Biochemist: What surface does this nanobody cover on Blumeria hordei thioredoxin? Here are the sequences, each numbered sequentially, with no antibody scheme.

Target: MVIHTITSLDGYRELVRNHERVVVQFTADWCGPCKTIAPKLQELSEEFKNIHFTSANVDHSLDLCAEFNIKSIPSFIAVKNGNKNGHIVGGSYSSLRQIIEDLARP

Starting binder: QVQLQESGGGLVQAGGSLRLSCAVSGITGIPDGRYWYRQAPGKQRELVAIIKRDGRTTYADSAKGRFTISRDNTKNTVYLQMDNLKPEDTAVYYCNAARSRKLYWGQGTQVTVSS

Modelled complex:
Amino acid sequence: MVIHTITSLDGYRELVRNHERVVVQFTADWCGPCKTIAPKLQELSEEFKNIHFTSANVDHSLDLCAEFNIKSIPSFIAVKNGNKNGHIVGGSYSSLRQIIEDLARP
Amino acid sequence: QVQLQESGGGLVQAGGSLRLSCAVSGITGIPDGRYWYRQAPGKQRELVAIIKRDGRTTYADSAKGRFTISRDNTKNTVYLQMDNLKPEDTAVYYCNAARSRKLYWGQGTQVTVSS
């Protein structure tokens, strides 16, 4: 499994301490567009192996949602060296790919 | 414009009960989820209970057997019945709602349980 689950702000902080490049998807089981983009995120996780791909279920991670001011899902945060590197709202594959390509650059 | 209004917090002695309410306005239909979270001083905000659109409920271990989430869809209101309260239940309690992929947070209501 290439997409890892995070459930808390402490869990997020541990991840970014240990991984140079992290993507966090904010999602929920009741979110149709989240389900639509999920196969594409899986494909990206296999293509960009220098990036740690993660998923946060908002039903159980509202503290993390509050930290990043997430007001709708799906949303994606790119983090490089512990710092926010990109942020998209919505399920646009082209936008998602762009922030991941930017994150992957040296 | 969507608004959430918590009420029912206050000071109660250990072993007592409180009923929290959270009305939402500005949405139509049944939300995808209604939530109660709480945050004690110096701690992370934690899930207490969820009631989903279909009426199924989920409780944190700390709440099971003592707290009951319920709702009145005609008033767009969610409730948290808290029984056998303990000092460790002291926290700000937040209600939340999810509707059409959007997430809405309440402002919180203080619950203080004295020994």

Structural biologist: It covers the target's active-site region around Trp30, the loop and helix from Val58 to Cys65, and the Ile70–Ile73 loop, and reaches Asp10. Every structure and outcome here is computed, not measured. The best binder so far, the incumbent, receives each new set of mutations, which stay only if they improve it.

Biochemist: In the binder's CDR3, Ala98 and Leu103 touch target Trp30, and the leucine also meets target Val58 and Lys71. Is A98I+L103V the better binder?

Structural biologist: No, it is predicted worse, with no reliable placement. Beta-branched side chains may fit poorly here, though either mutation could be responsible.

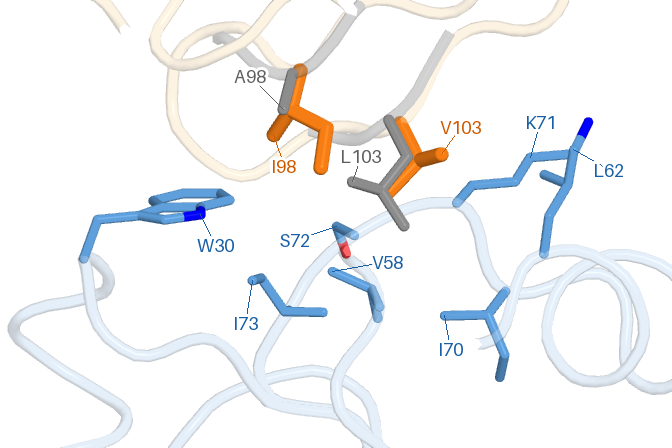
A98I+L103V near target Trp30, Val58 and Lys71, with old side chains gray, new ones orange and target residues blue. Each close-up shows one of several predicted models, with close polar atoms joined by dashes; the text follows the consensus of the predictions, so the two can differ.

Biochemist: Binder Thr58, in CDR2, has no lasting contact. Does T58E make the association less stable?

Structural biologist: No, the modelled association becomes far more stable, making this the incumbent. Binder Glu58 hydrogen-bonds to target His60, probably because the longer, acidic side chain can reach the imidazole. Binder Trp105 also trades target Leu62 for Ala66.

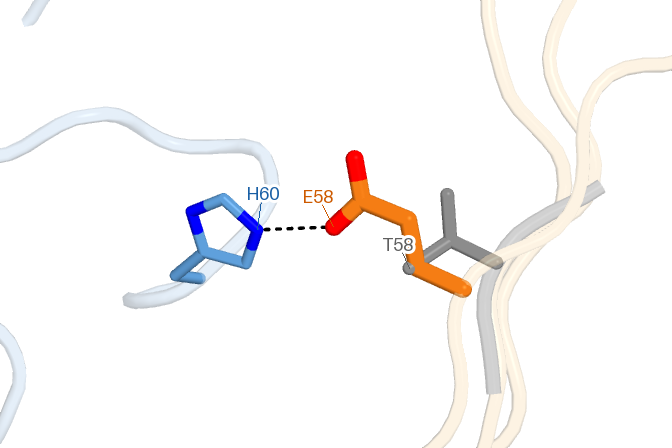
T58E beside target His60.

Biochemist: Binder Asp32, in CDR1, rests on target Trp30, while binder Leu103 now also touches target Leu62 and Cys65. Does D32T+L103Q strengthen or weaken the complex?

Structural biologist: It weakens it greatly in the prediction, leaving no credible pose. Polar glutamine may be unsuited to that hydrophobic patch.

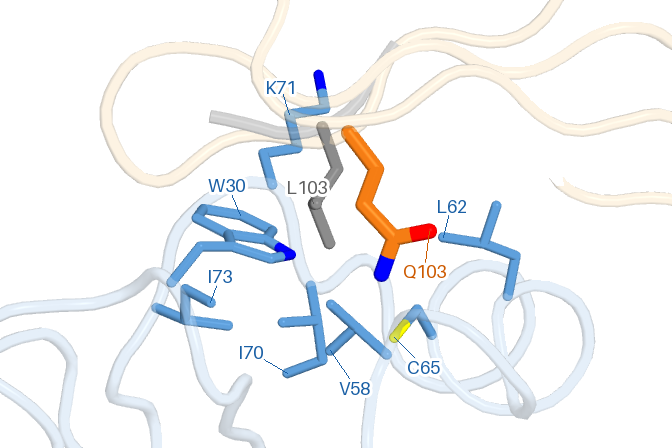
L103Q, laid onto the earlier pose, near target Trp30, Val58 and Leu62.

Biochemist: Y35R+L103F replaces that leucine and CDR1's Tyr35, which hydrogen-bonds to target Asp59 and touches target Leu62. Which binds more strongly, variant or incumbent?

Structural biologist: The incumbent, by a wide predicted margin. The variant has no dependable pose, so contacts cannot apportion the blame.

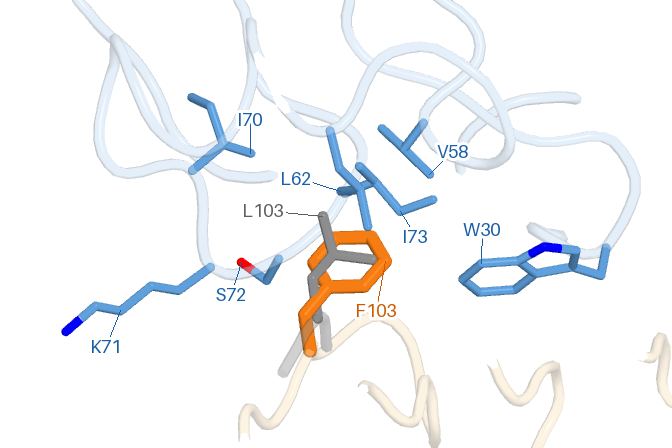
L103F near target Trp30, Val58 and Ile70.

Biochemist: CDR2's Lys52 grazes target Asp59, and CDR3's Arg101 lies against target Pro33 and Ile73. Does binding rise after K52Y+R101N?

Structural biologist: Yes, predicted binding rises, and both mutations stay. Binder Tyr52 settles against target Asp59, while Asn101 keeps arginine's contacts, including a backbone hydrogen bond to target Ile73. The ring's broader surface may help, but its effect is not isolated.

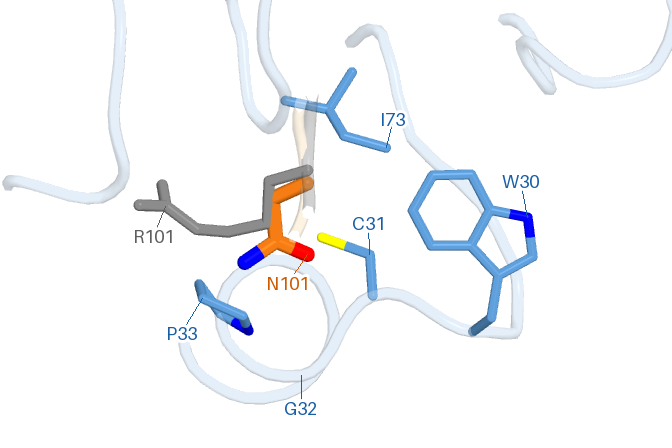
R101N near target Pro33 and Ile73.

Biochemist: Binder Ala98 touches target Trp30. Is A98G the better binder?

Structural biologist: No, it is predicted worse. Glycine only brushes the indole, and binder Asn101 loses its packing, although binder Leu103 gains contact with that indole. Alanine's methyl probably fills a small space and steadies the loop.

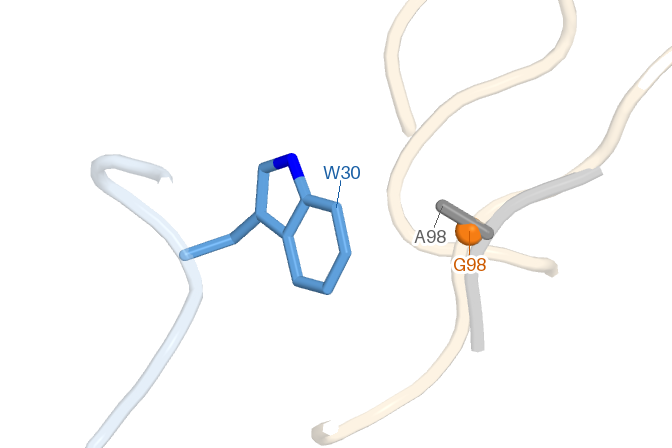
A98G beside target Trp30.

Biochemist: CDR3's Lys102 skims target Lys71 and Ser72, and its neighbour Leu103 shares a backbone hydrogen bond with target Lys71. Does K102W+L103Y destabilize the association?

Structural biologist: Yes, it is expected to be far less stable. No convincing pose emerges; two large rings may crowd this stretch.

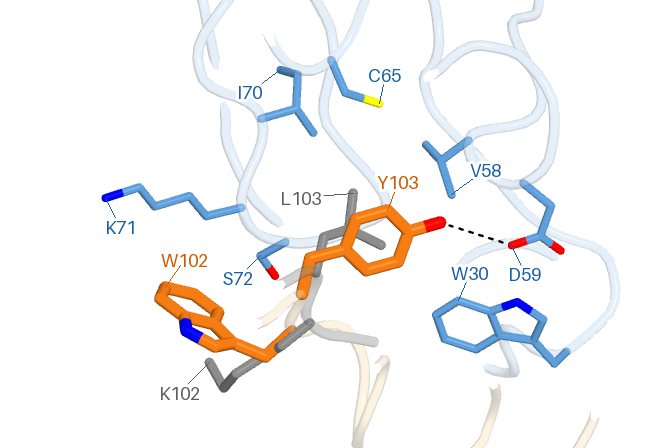
K102W+L103Y near target Val58, Lys71 and Ser72.

Biochemist: Binder Tyr52 leans on target Asp59, and binder Asn101 on target Pro33 and Ile73. Does Y52S+N101V strengthen or weaken the complex?

Structural biologist: It weakens the modelled complex sharply. Serine makes no steady contact, and valine keeps the backbone bond to target Ile73 but stops packing against it. Both losses could contribute.

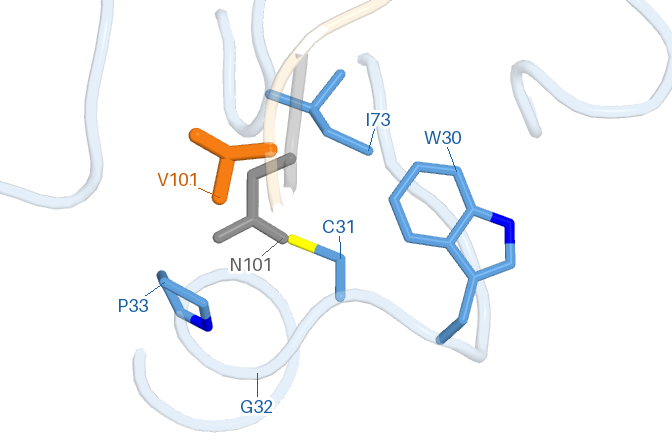
N101V near target Pro33 and Ile73.

Biochemist: D32G removes a binder side chain lying against target Trp30. How does it rank against the incumbent?

Structural biologist: The incumbent is predicted to bind far more strongly, and the variant cannot be placed reliably. Lost packing or a floppier CDR1 could explain why this mutation alone costs so much.

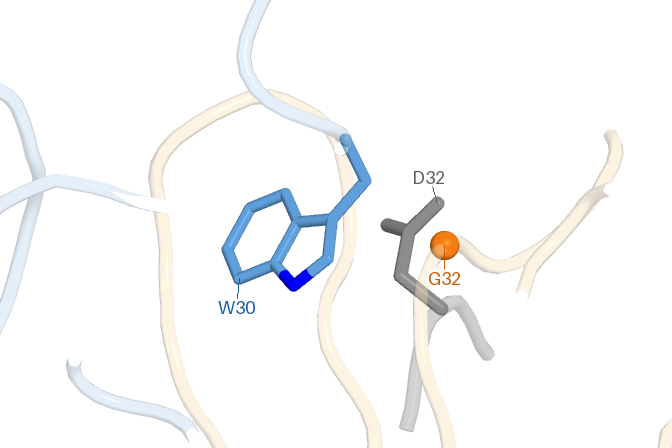
D32G beside target Trp30.

Biochemist: D32L+L103F changes that same aspartate and the leucine touching target Val58, Cys65 and Lys71. Does binding rise?

Structural biologist: No, computed binding falls steeply, with no trustworthy pose. Extra hydrophobic bulk apparently cannot substitute for fit.

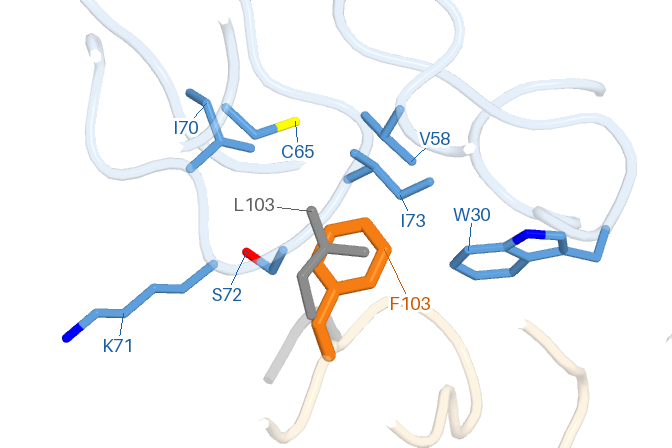
L103F near target Val58, Cys65 and Lys71.

Biochemist: Binder Asp32 and Tyr52 meet target Trp30 and Asp59, respectively. Is D32K+Y52L the better binder?

Structural biologist: No, it is predicted far worse. Lysine still touches the tryptophan, but leucine scarcely reaches target Asp59. Binder Tyr37 loses its hydrogen bond to the target's Leu62 backbone, and binder Leu103 leaves target Cys65. The charge reversal or the missing ring may unsettle the interface.

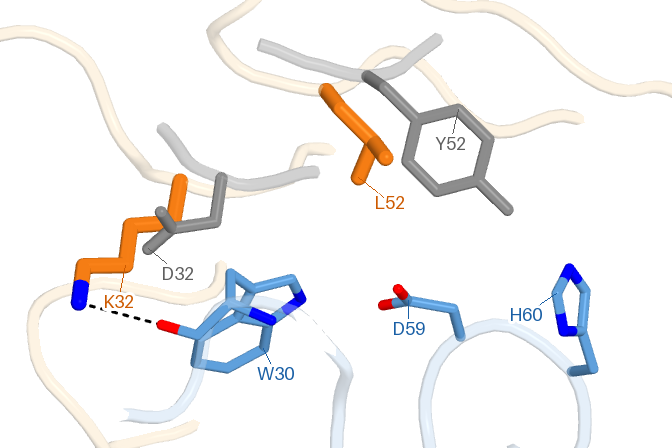
D32K+Y52L near target Trp30, Asp59 and His60.

Biochemist: Binder Leu103 sits against target Val58, Cys65 and Lys71. Does L103D make the association less stable?

Structural biologist: Yes, far less in the prediction, and no clear pose remains. Burying a carboxylate in largely nonpolar surroundings is probably too costly.

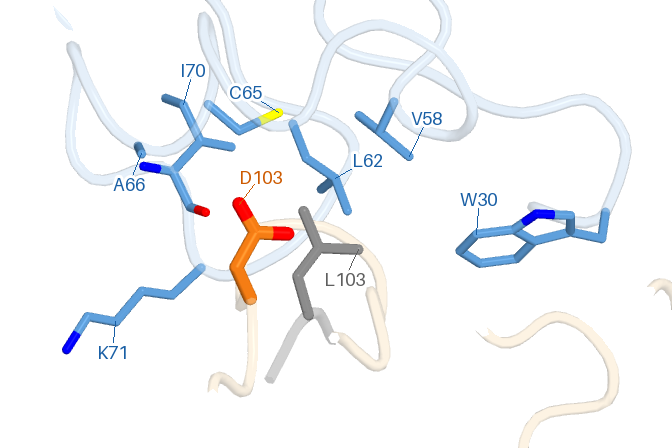
L103D, laid onto the earlier pose, near target Val58, Cys65 and Lys71.

Biochemist: D32E+L103F alters that leucine and the aspartate on target Trp30. Does it strengthen or weaken the complex?

Structural biologist: It is predicted to weaken it. Glutamate keeps the contact, and phenylalanine spreads over target Trp30, Val58, Leu62 and Lys71 through Ile73, while binder Asn101 leaves target Pro33. Touching more residues need not mean fitting better.

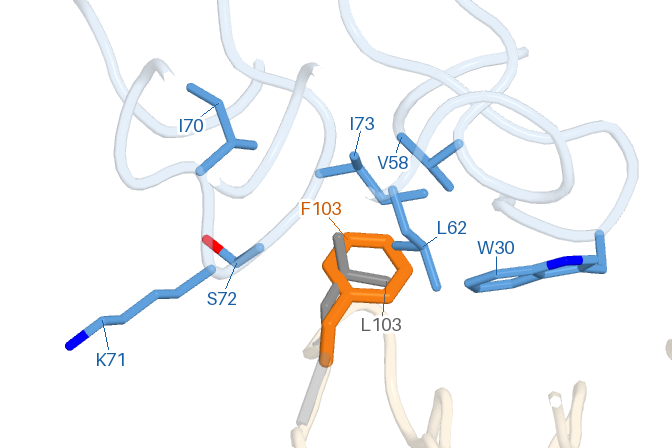
L103F near target Trp30, Leu62 and Ile73.

Biochemist: In CDR1, Asp32 touches target Trp30, while Arg34 has no steady target partner. Does binding rise after D32E+R34M?

Structural biologist: Yes, predicted binding rises, and this becomes the incumbent. Glutamate stays on the tryptophan, methionine makes no lasting contact, and binder Asn101 loses target Pro33. These contacts do not explain the gain, and neither mutation can take sole credit.

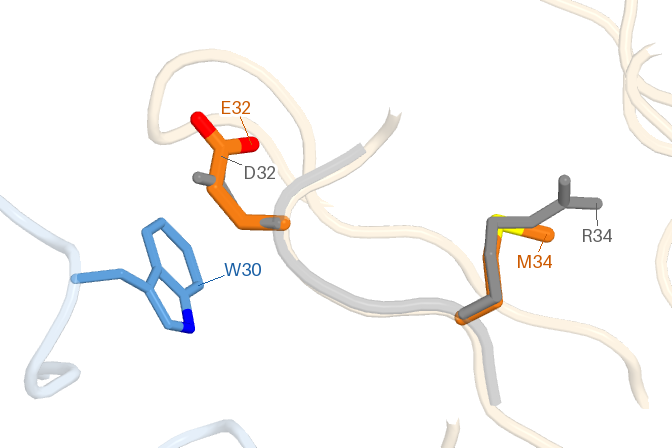
D32E+R34M near target Trp30.

Biochemist: Binder Glu58 hydrogen-bonds to target His60, and binder Lys102 grazes target Lys71 and Ser72. Which binds more strongly, E58N+K102Y or the incumbent?

Structural biologist: The incumbent, by a large computed margin. Tyrosine lies against target Ser72, and some contacts appear elsewhere, but asparagine hardly reaches the histidine, and binder Leu103 loses packing against target Cys65, Ile70 and Lys71. The losses presumably outweigh the gains.

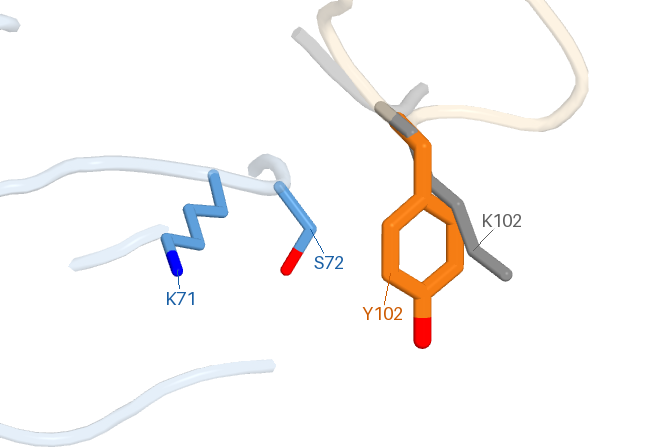
K102Y beside target Lys71 and Ser72.

Biochemist: Binder Tyr35 bonds to target Asp59 and, like CDR3's Asn96, touches target Leu62. Is Y35R+N96F the better binder?

Structural biologist: No, it is predicted far worse, with no settled pose. Arginine may not reproduce tyrosine's flat packing, or phenylalanine may be too large.

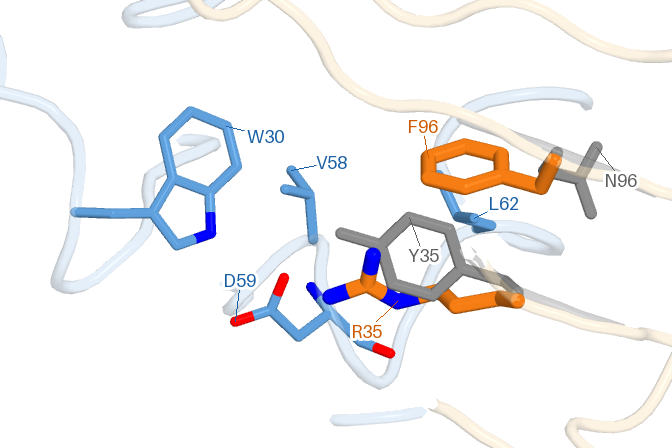
Y35R+N96F, laid onto the earlier pose, near target Asp59 and Leu62.

Biochemist: Binder Glu32 rests on target Trp30, and binder Asn101 on target Ile73. Does E32D+N101G destabilize the association?

Structural biologist: Yes, the modelled association is much less stable. Aspartate retains its contact, while glycine keeps only the backbone bond. Lost packing and added flexibility may matter, as may the shorter acid.

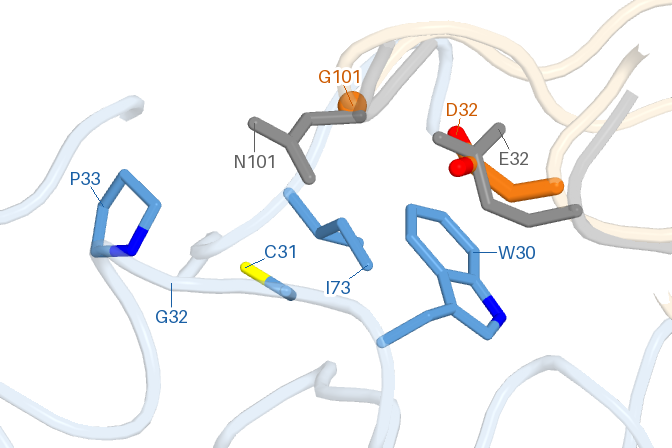
E32D+N101G near target Trp30, Pro33 and Ile73.

Biochemist: Y35E replaces the binder tyrosine touching target Asp59 and Leu62. Does it strengthen or weaken the complex?

Structural biologist: It weakens it severely in the prediction, leaving the placement uncertain. Removing the ring and putting an acid beside target Asp59 probably both hurt.

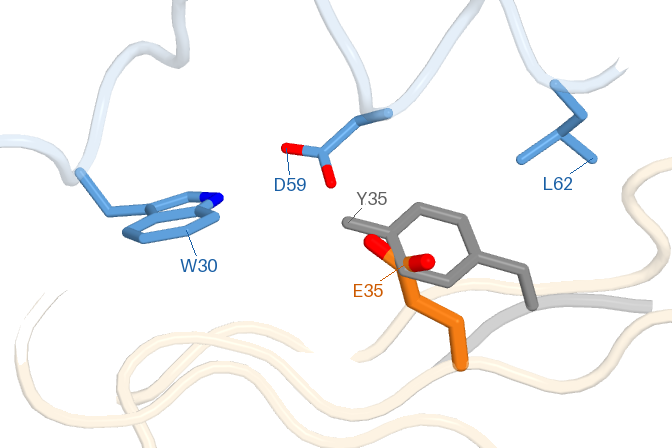
Y35E near target Trp30, Asp59 and Leu62.

Biochemist: Which design is best overall?

Structural biologist: The one carrying D32E+R34M+K52Y+T58E+R101N. It is predicted to bind far better than the start, with a confidently modelled interface.

Final binder: QVQLQESGGGLVQAGGSLRLSCAVSGITGIPEGMYWYRQAPGKQRELVAIIYRDGRTEYADSAKGRFTISRDNTKNTVYLQMDNLKPEDTAVYYCNAARSNKLYWGQGTQVTVSS

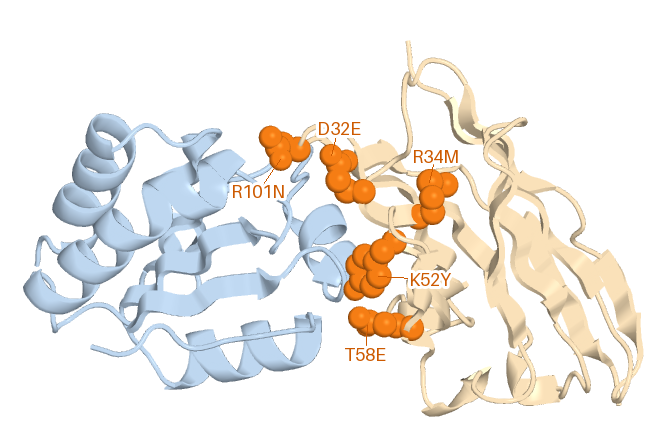
The final complex, with the target pale blue, the binder pale orange and side chains that differ from the start as orange spheres.

Biochemist: So what does this target want from a binder?

Structural biologist: The predictions favor a snug hydrophobic centre: binder Leu103 against target Val58, Leu62, Cys65 and Ile70, with small Ala98 and acidic Glu32 from the binder against target Trp30. In CDR3, Asn101 and Leu103 make backbone hydrogen bonds to target Ile73 and Lys71.

Around that centre, they favor binder Tyr35 and Tyr52 at target Asp59, and binder Glu58 reaching target His60, the only gain traced to a single mutation. The binder's framework residues Tyr37, Gln44 and Trp105 also make contacts, but remain untested.

They disfavor glycine at binder positions 32 and 98, and acids at 35 and 103. Every variant that replaces binder Tyr35 or Leu103 is predicted worse, though most carry a second mutation, so both residues are best kept.